# Minibinder design against a Streptomyces ketopantoate reductase C-terminal domain

This site on a ketopantoate reductase C-terminal domain-containing protein from Streptomyces posed a problem of mixed chemistry. A binder had to cover valines, methionines and tryptophans on a largely helical surface while accommodating the charged side chains among them. All structures and binding effects were predicted from models, not measured.

Target sequence: MERIRAVLEAAGIDAPVPERVMTAMWHKWVFITTFGAVTSLMRGTVGDVYDTPGGPALGPAVLDEAAAVAAAAGHPVPEEERAATLAVVSASGSPMVPSLYRDLTAGHPTEVEHLFGDLTDRARDFNVATPLLDLATLHLRVHQRRVGAPAAGL

Starting binder, 87 residues: SDEEIEEFIEELEEIKERNEDDEEAKEEIAEALFEFLENYSEQNPEMPNFAYIYYADGDDDEDVEDFLEDFGDFSIDDLIELVRSLS

Co-folded model of the target and the binder:
Amino acid sequence: MERIRAVLEAAGIDAPVPERVMTAMWHKWVFITTFGAVTSLMRGTVGDVYDTPGGPALGPAVLDEAAAVAAAAGHPVPEEERAATLAVVSASGSPMVPSLYRDLTAGHPTEVEHLFGDLTDRARDFNVATPLLDLATLHLRVHQRRVGAPAAGL
Amino acid sequence: SDEEIEEFIEELEEIKERNEDDEEAKEEIAEALFEFLENYSEQNPEMPNFAYIYYADGDDDEDVEDFLEDFGDFSIDDLIELVRSLS
């Protein structure tokens, strides 16, 4: 038990700097895709979603999908990080929206492929189910099509 | 390539040397690192393009500030070690 604990602690606490930096970057990716999906799918602020009946369940569900991809990539999201993310993306009365949401509502192109497309492609490679992230990706791709589409009646 | 990584490490060492303040050096290194990682990921698709993750979180100034907040405990030498690990 002590040898197993020491190995786990070394891997999580005393990991080499390059691994720690990559882990932090993966955790940020989980955060921003959760933040983007919640607000873009619902077309509202974090608080708009949370304060609507049924809304409080969305943030955790999306986060757990993105975190599963990160875990499969070797960068699991610990409970402390999960809780810190939810404090931002699943909070009553919060006016917060990410830049992705602002681009969406302004009718501008979004970075859907770099943020969501890349993540969901990796989910497929790892055989990780991400139905909510897939739906957010589809929603944003439909937006991209519409902002690039010629006027109706072509 | 190992040559491109070595050249970038030399650039980071020069940034470190010309700055009297570690915090000023970190800011300049963070900007250079994001540009390097963007180009590196285009040539190495297994690595995610993390520059877009930080860029999407805010404006250009906020991107660097967010990185420094996430990695504020890392020294300049630690960031150079990260770049070495890619070779």

Each design added swaps to the working design, the best binder so far, and was compared with it.

1. With E46F/F71L, predicted association with the target seemed to hold. Binder loop position 46 hydrogen-bonded to target R122 through its backbone, which phenylalanine could still do. In helix 4, F71 had covered target V21, A24 and M25, whereas leucine only grazed V21. The swaps were not kept.

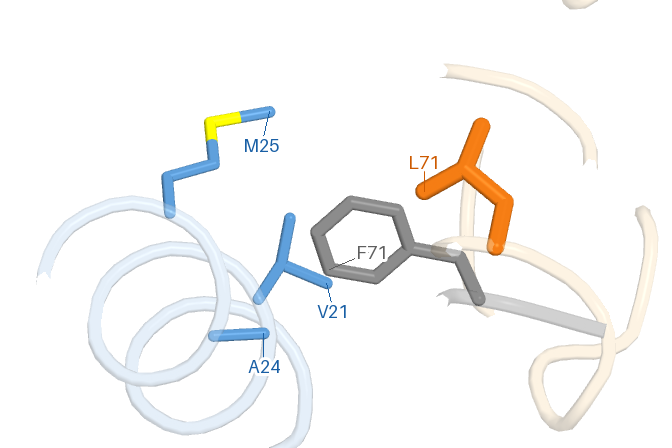
F71L beside target V21, A24 and M25, with the old side chain gray, the new one orange and target residues blue. The close-ups each come from a single predicted structure, whose polar contacts are dashed; some don't hold up in repeat predictions, and the text doesn't count them.

2. F50Y rendered the binder less sticky in the prediction. F50, in binder helix 3, had rested against target M22, M25 and W26, and the variant could not be placed reliably. The added hydroxyl probably suited this nonpolar patch poorly.

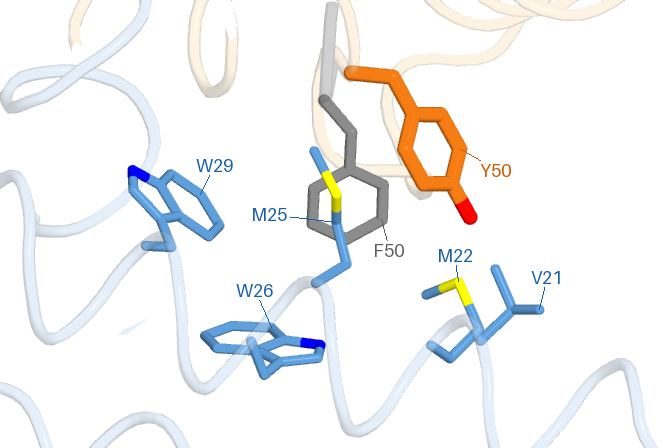
F50Y with target V21, M22, M25, W26 and W29.

3. Here P48Y lowered predicted binding. The binder's loop proline had nestled against target W26, W29 and R122, and no dependable pose emerged with tyrosine. The compact ring may have both fitted the tryptophans and held the loop in shape.

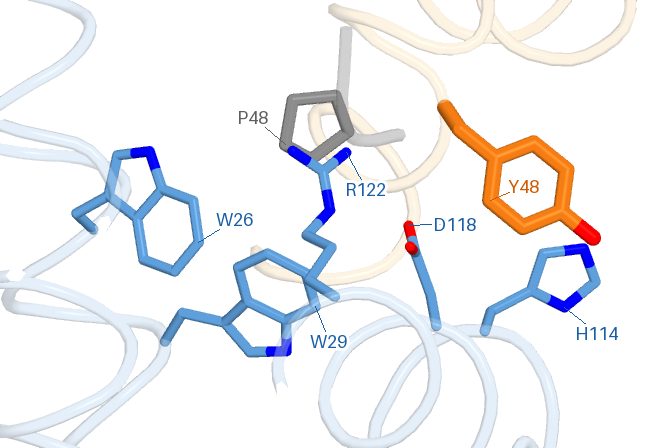
P48Y with target W26, W29, H114, D118 and R122.

4. For mutant P48S/Y52R, computed target binding was diminished. The swaps removed that proline and the helix 3 tyrosine lying against target E111 and H114. The binder's placement became uncertain, and neither swap could be blamed alone.

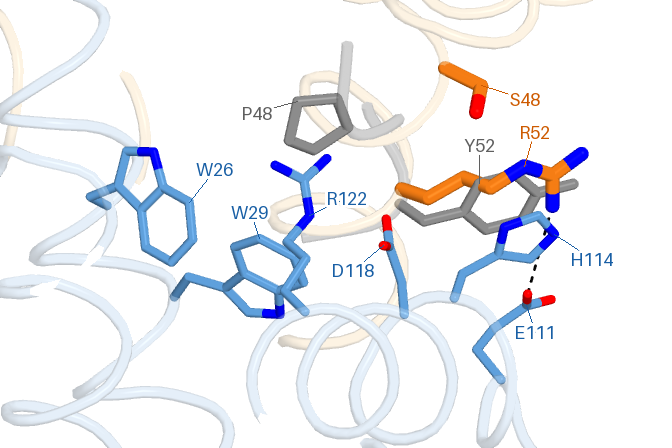
Y52R and P48S with target W26, W29, E111, H114, D118 and R122.

5. Our calculations indicated that I53A strongly favored complex formation. Alanine kept the isoleucine's contacts with target K28 and W29, and binder A56 now reached target I32. The smaller side chain, which also favors helices, probably let helix 3 settle more snugly. This became the working design.

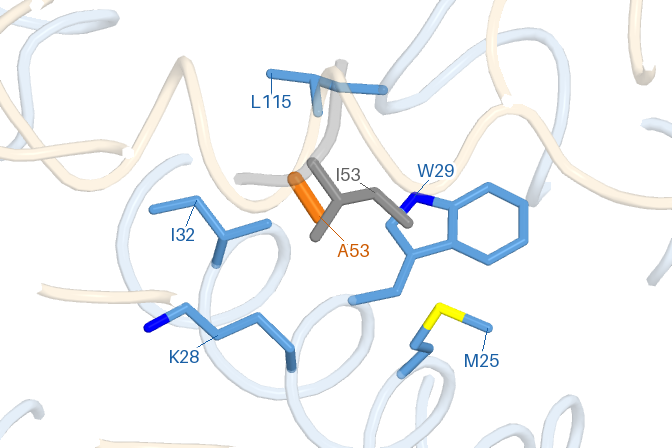
I53A with target M25, K28, W29, I32 and L115.

6. With I9V/P48K/Y52P, predicted association deteriorated sharply, and no reliable pose remained. Binder I9, in helix 1, had made no steady target contact. Losing P48 from the target's tryptophans and putting a proline into helix 3 were the likelier causes.

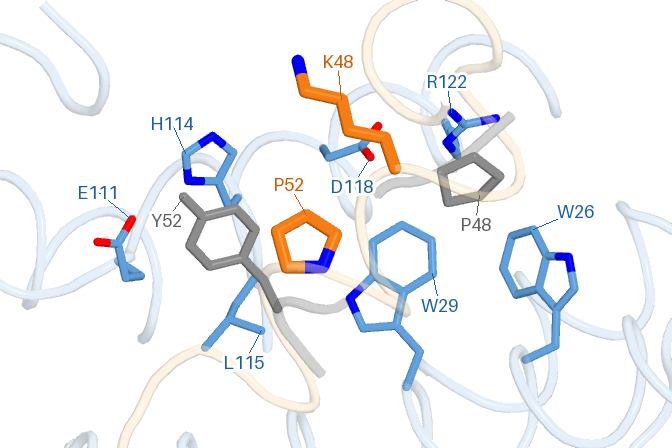
P48K and Y52P laid onto the earlier pose, with target W26, W29, E111, H114, L115, D118 and R122.

7. P48Y/D57W/E81M made the modelled binder far less sticky. Besides repeating an unfavorable swap, it removed the salt bridge from binder D57 to target K28 and replaced E81, which touched target P18 from helix 5. Without a trustworthy pose, these effects could not be separated.

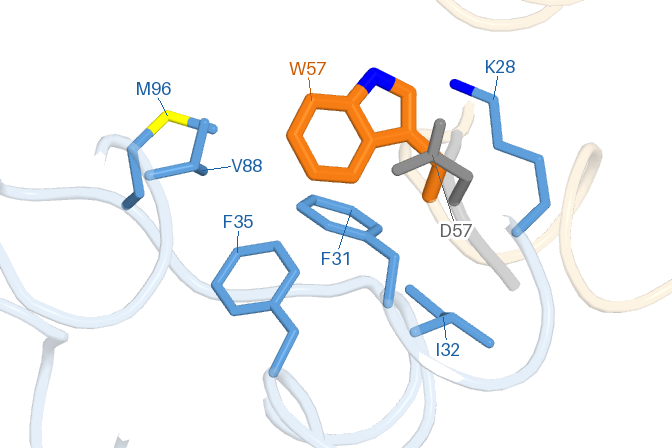
D57W with target K28, F31, I32, F35, V88 and M96.

8. Here D78F greatly lowered predicted binding and left the pose unresolved. D78, in binder helix 5, had touched target V17. That nonpolar neighbor did not explain the loss, though a bulky ring may have fitted poorly where a small acid had sat.

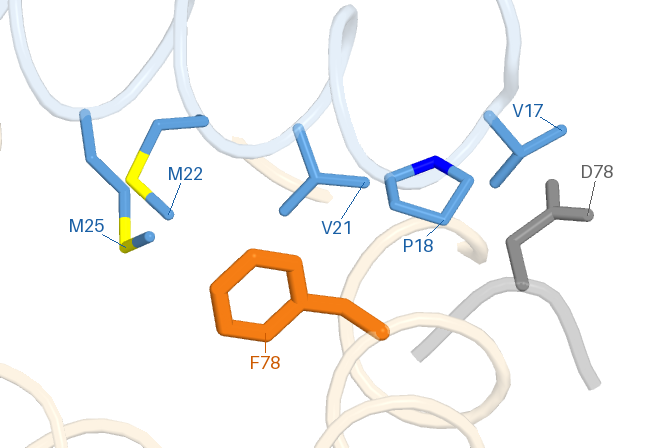
D78F laid onto the earlier pose, with target V17, P18, V21, M22 and M25.

9. Mutant M47W/Y52M showed diminished binding in the calculations. Tryptophan extended the binder loop's contact from target M22 to P18 and V21, while position 52 left target E111 and H114 for M25 and W29. The binder shifted, separating its E46 and P48 from target R122 and its F50 from M22. The new nonpolar contacts apparently did not repay those losses.

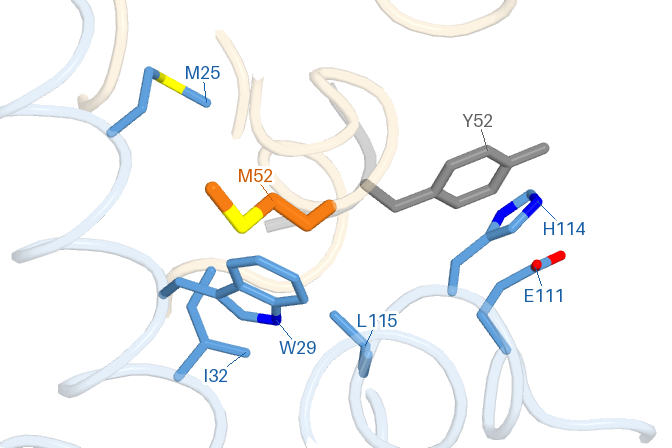
Y52M with target M25, W29, I32, E111, H114 and L115.

10. Our calculations indicated that P48N/D57N/F74M strongly disfavored complex formation. The binder gave up its loop proline, a charge facing target K28 and a loop aromatic against target R20 and V21. No convincing pose remained to show which mattered most.

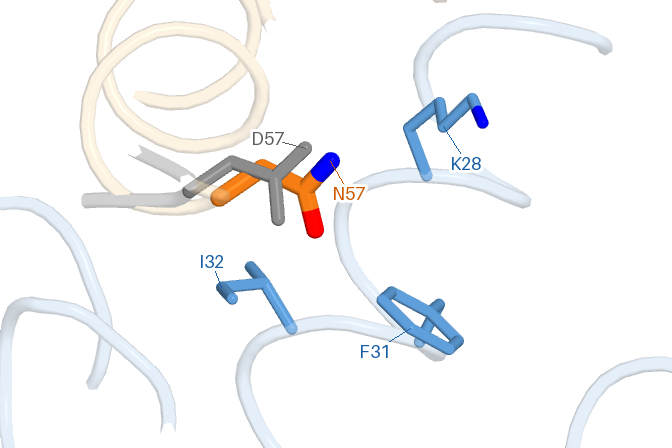
D57N with target K28, F31 and I32.

11. With Y52R/A53I/D78E, predicted association seemed to deteriorate. Binder R52 and E78 formed new salt bridges to target E111 and R20, respectively. However, binder A56 lost target I32, and binder D70 lost its bridge to target K28. The restored isoleucine was a plausible cause, since it undid design 5.

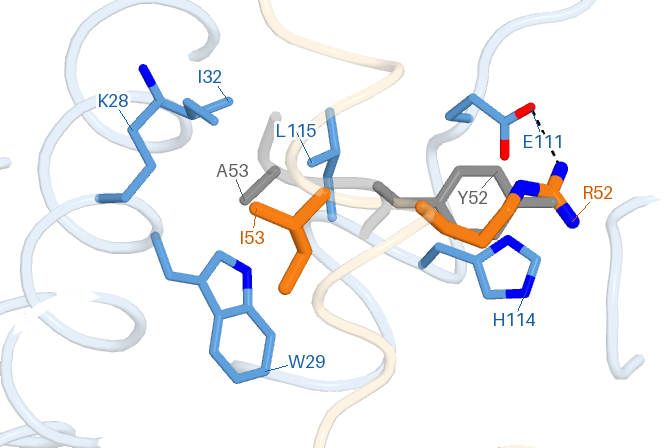
A53I and Y52R with target K28, W29, I32, E111, H114 and L115.

12. N49P left the binder much less sticky in the prediction, with no settled pose. N49 had only brushed target H114 and D118, so lost contacts explained little. A second proline beside P48 may have distorted the loop's entry into helix 3.

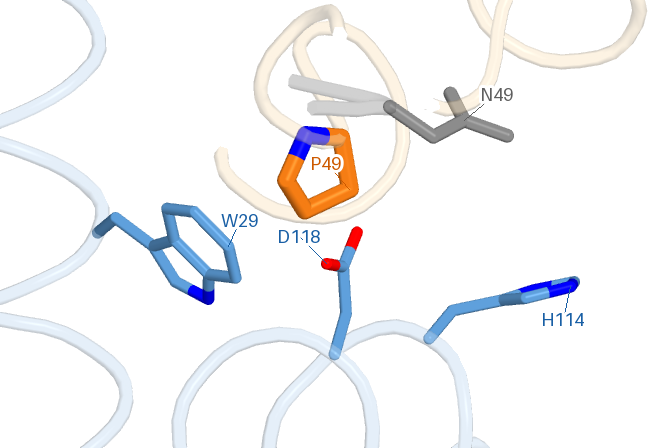
N49P with target W29, H114 and D118.

13. Here F50V/A56S/F74H sharply lowered computed binding. Valine retained only target M25 from the phenylalanine's patch of methionines and tryptophans. Serine kept a backbone hydrogen bond to target S99 but lost I32 and L115, and histidine traded target V21 for V17 and a hydrogen bond to R20. The pose shifted, and new polar contacts apparently could not replace the nonpolar ones.

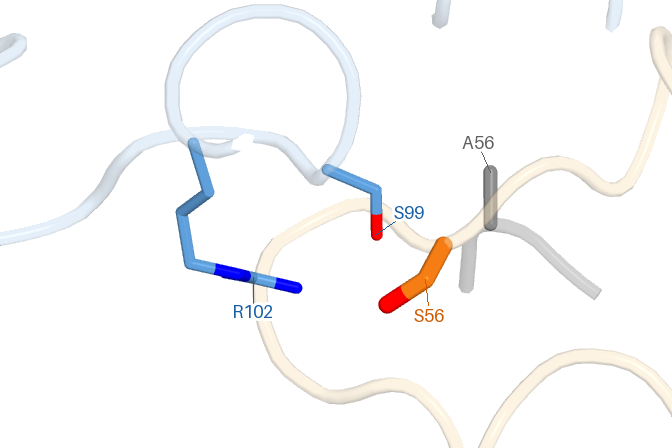
A56S with target S99 and R102, the old binder laid onto the new pose.

14. For mutant D57L, predicted binding was preserved. Leucine gave up the salt bridge to target K28, kept I32 and reached F31, suggesting that nonpolar contact could offset the lost charge pair. The swap was not kept.

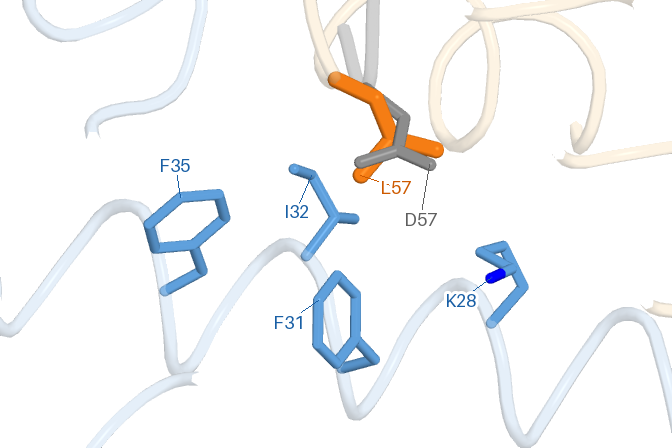
D57L with target K28, F31, I32 and F35.

15. Our calculations indicated that Y40F/D57E/L82F strongly favored complex formation. The longer glutamate kept the bridge to target K28 and the I32 contact while also reaching F31. In binder helix 5, F82 added target M25 to the leucine's P18, V21 and M22. Position 40, in helix 2, had no steady target contact either way. No swap was isolated, and all three entered the working design.

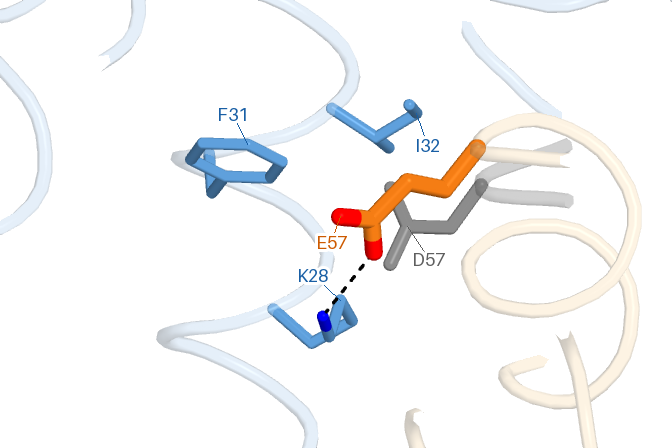
D57E with target K28, F31 and I32.

16. With I9V, predicted association seemed to hold. Neither side chain made steady contact with the target, although binder E81 picked up target V17. This supported the view that I9V had contributed little to design 6. It was not kept.

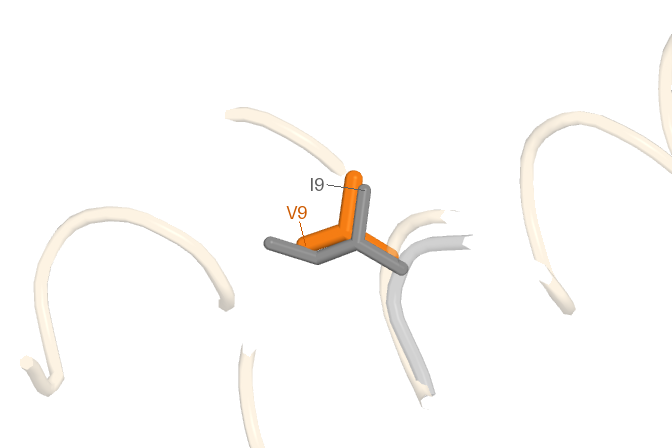
I9V, with no target residue close enough to be drawn.

17. Y52K/D66S rendered the modelled binder stickier. Lysine kept the tyrosine's contacts with target E111 and H114 and added a salt bridge to E111. In helix 4, serine hydrogen-bonded to target K28, which the aspartate had scarcely touched. Either could have helped; arginine had made the same bridge in design 11, whose other swaps may have masked a benefit. Both swaps joined the working design.

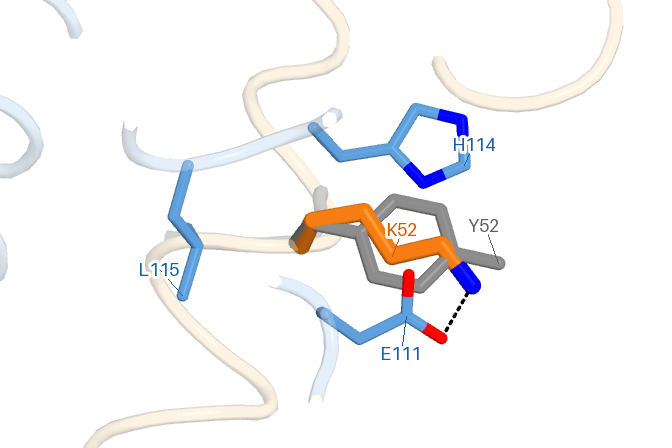
Y52K with target E111, H114 and L115.

18. Here N39E/F71M kept predicted binding steady. Binder position 39, in helix 2, remained without steady target contact. Methionine held target V21 but released A24 and M25, while binder L37 picked up M25, perhaps compensating. The swaps were not kept.

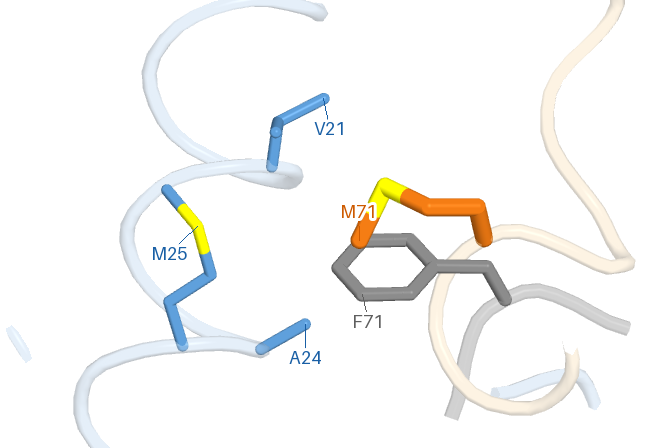
F71M with target V21, A24 and M25.

The best binder was design 17, carrying Y40F/Y52K/I53A/D57E/D66S/L82F. Its predicted binding was far better than the start's, and its interface was modelled with confidence.

Final sequence: SDEEIEEFIEELEEIKERNEDDEEAKEEIAEALFEFLENFSEQNPEMPNFAKAYYAEGDDDEDVESFLEDFGDFSIDDLIEFVRSLS

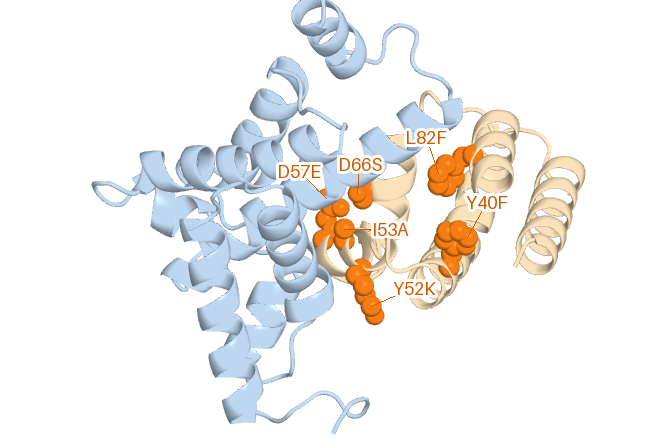
The final complex, with the target pale blue, the binder pale orange and the side chains that differ from the start as orange spheres.

The predictions favored a close-fitting nonpolar center. Binder P48 and F50 covered target W26, W29, M22 and M25, while small alanines at 53 and 56 sat against target W29, I32 and L115. Binder F74 and F82 covered the patch around target V21, although their individual worth was untested. Position 71 appeared to tolerate smaller nonpolar side chains.

Around that center, the favored binder offered complementary polar groups: K52 for target E111, and E57, S66 and D70 for target K28, with E57 long enough to reach target F31 too. Binder D59 paired with target R102, and backbone hydrogen bonds engaged target R122 and S99.

The predictions argued against isoleucine at binder position 53, tyrosine at 50, proline at 49 and phenylalanine at 78. Every design that replaced P48 also fared worse, as did both that shifted the pose, despite their new contacts.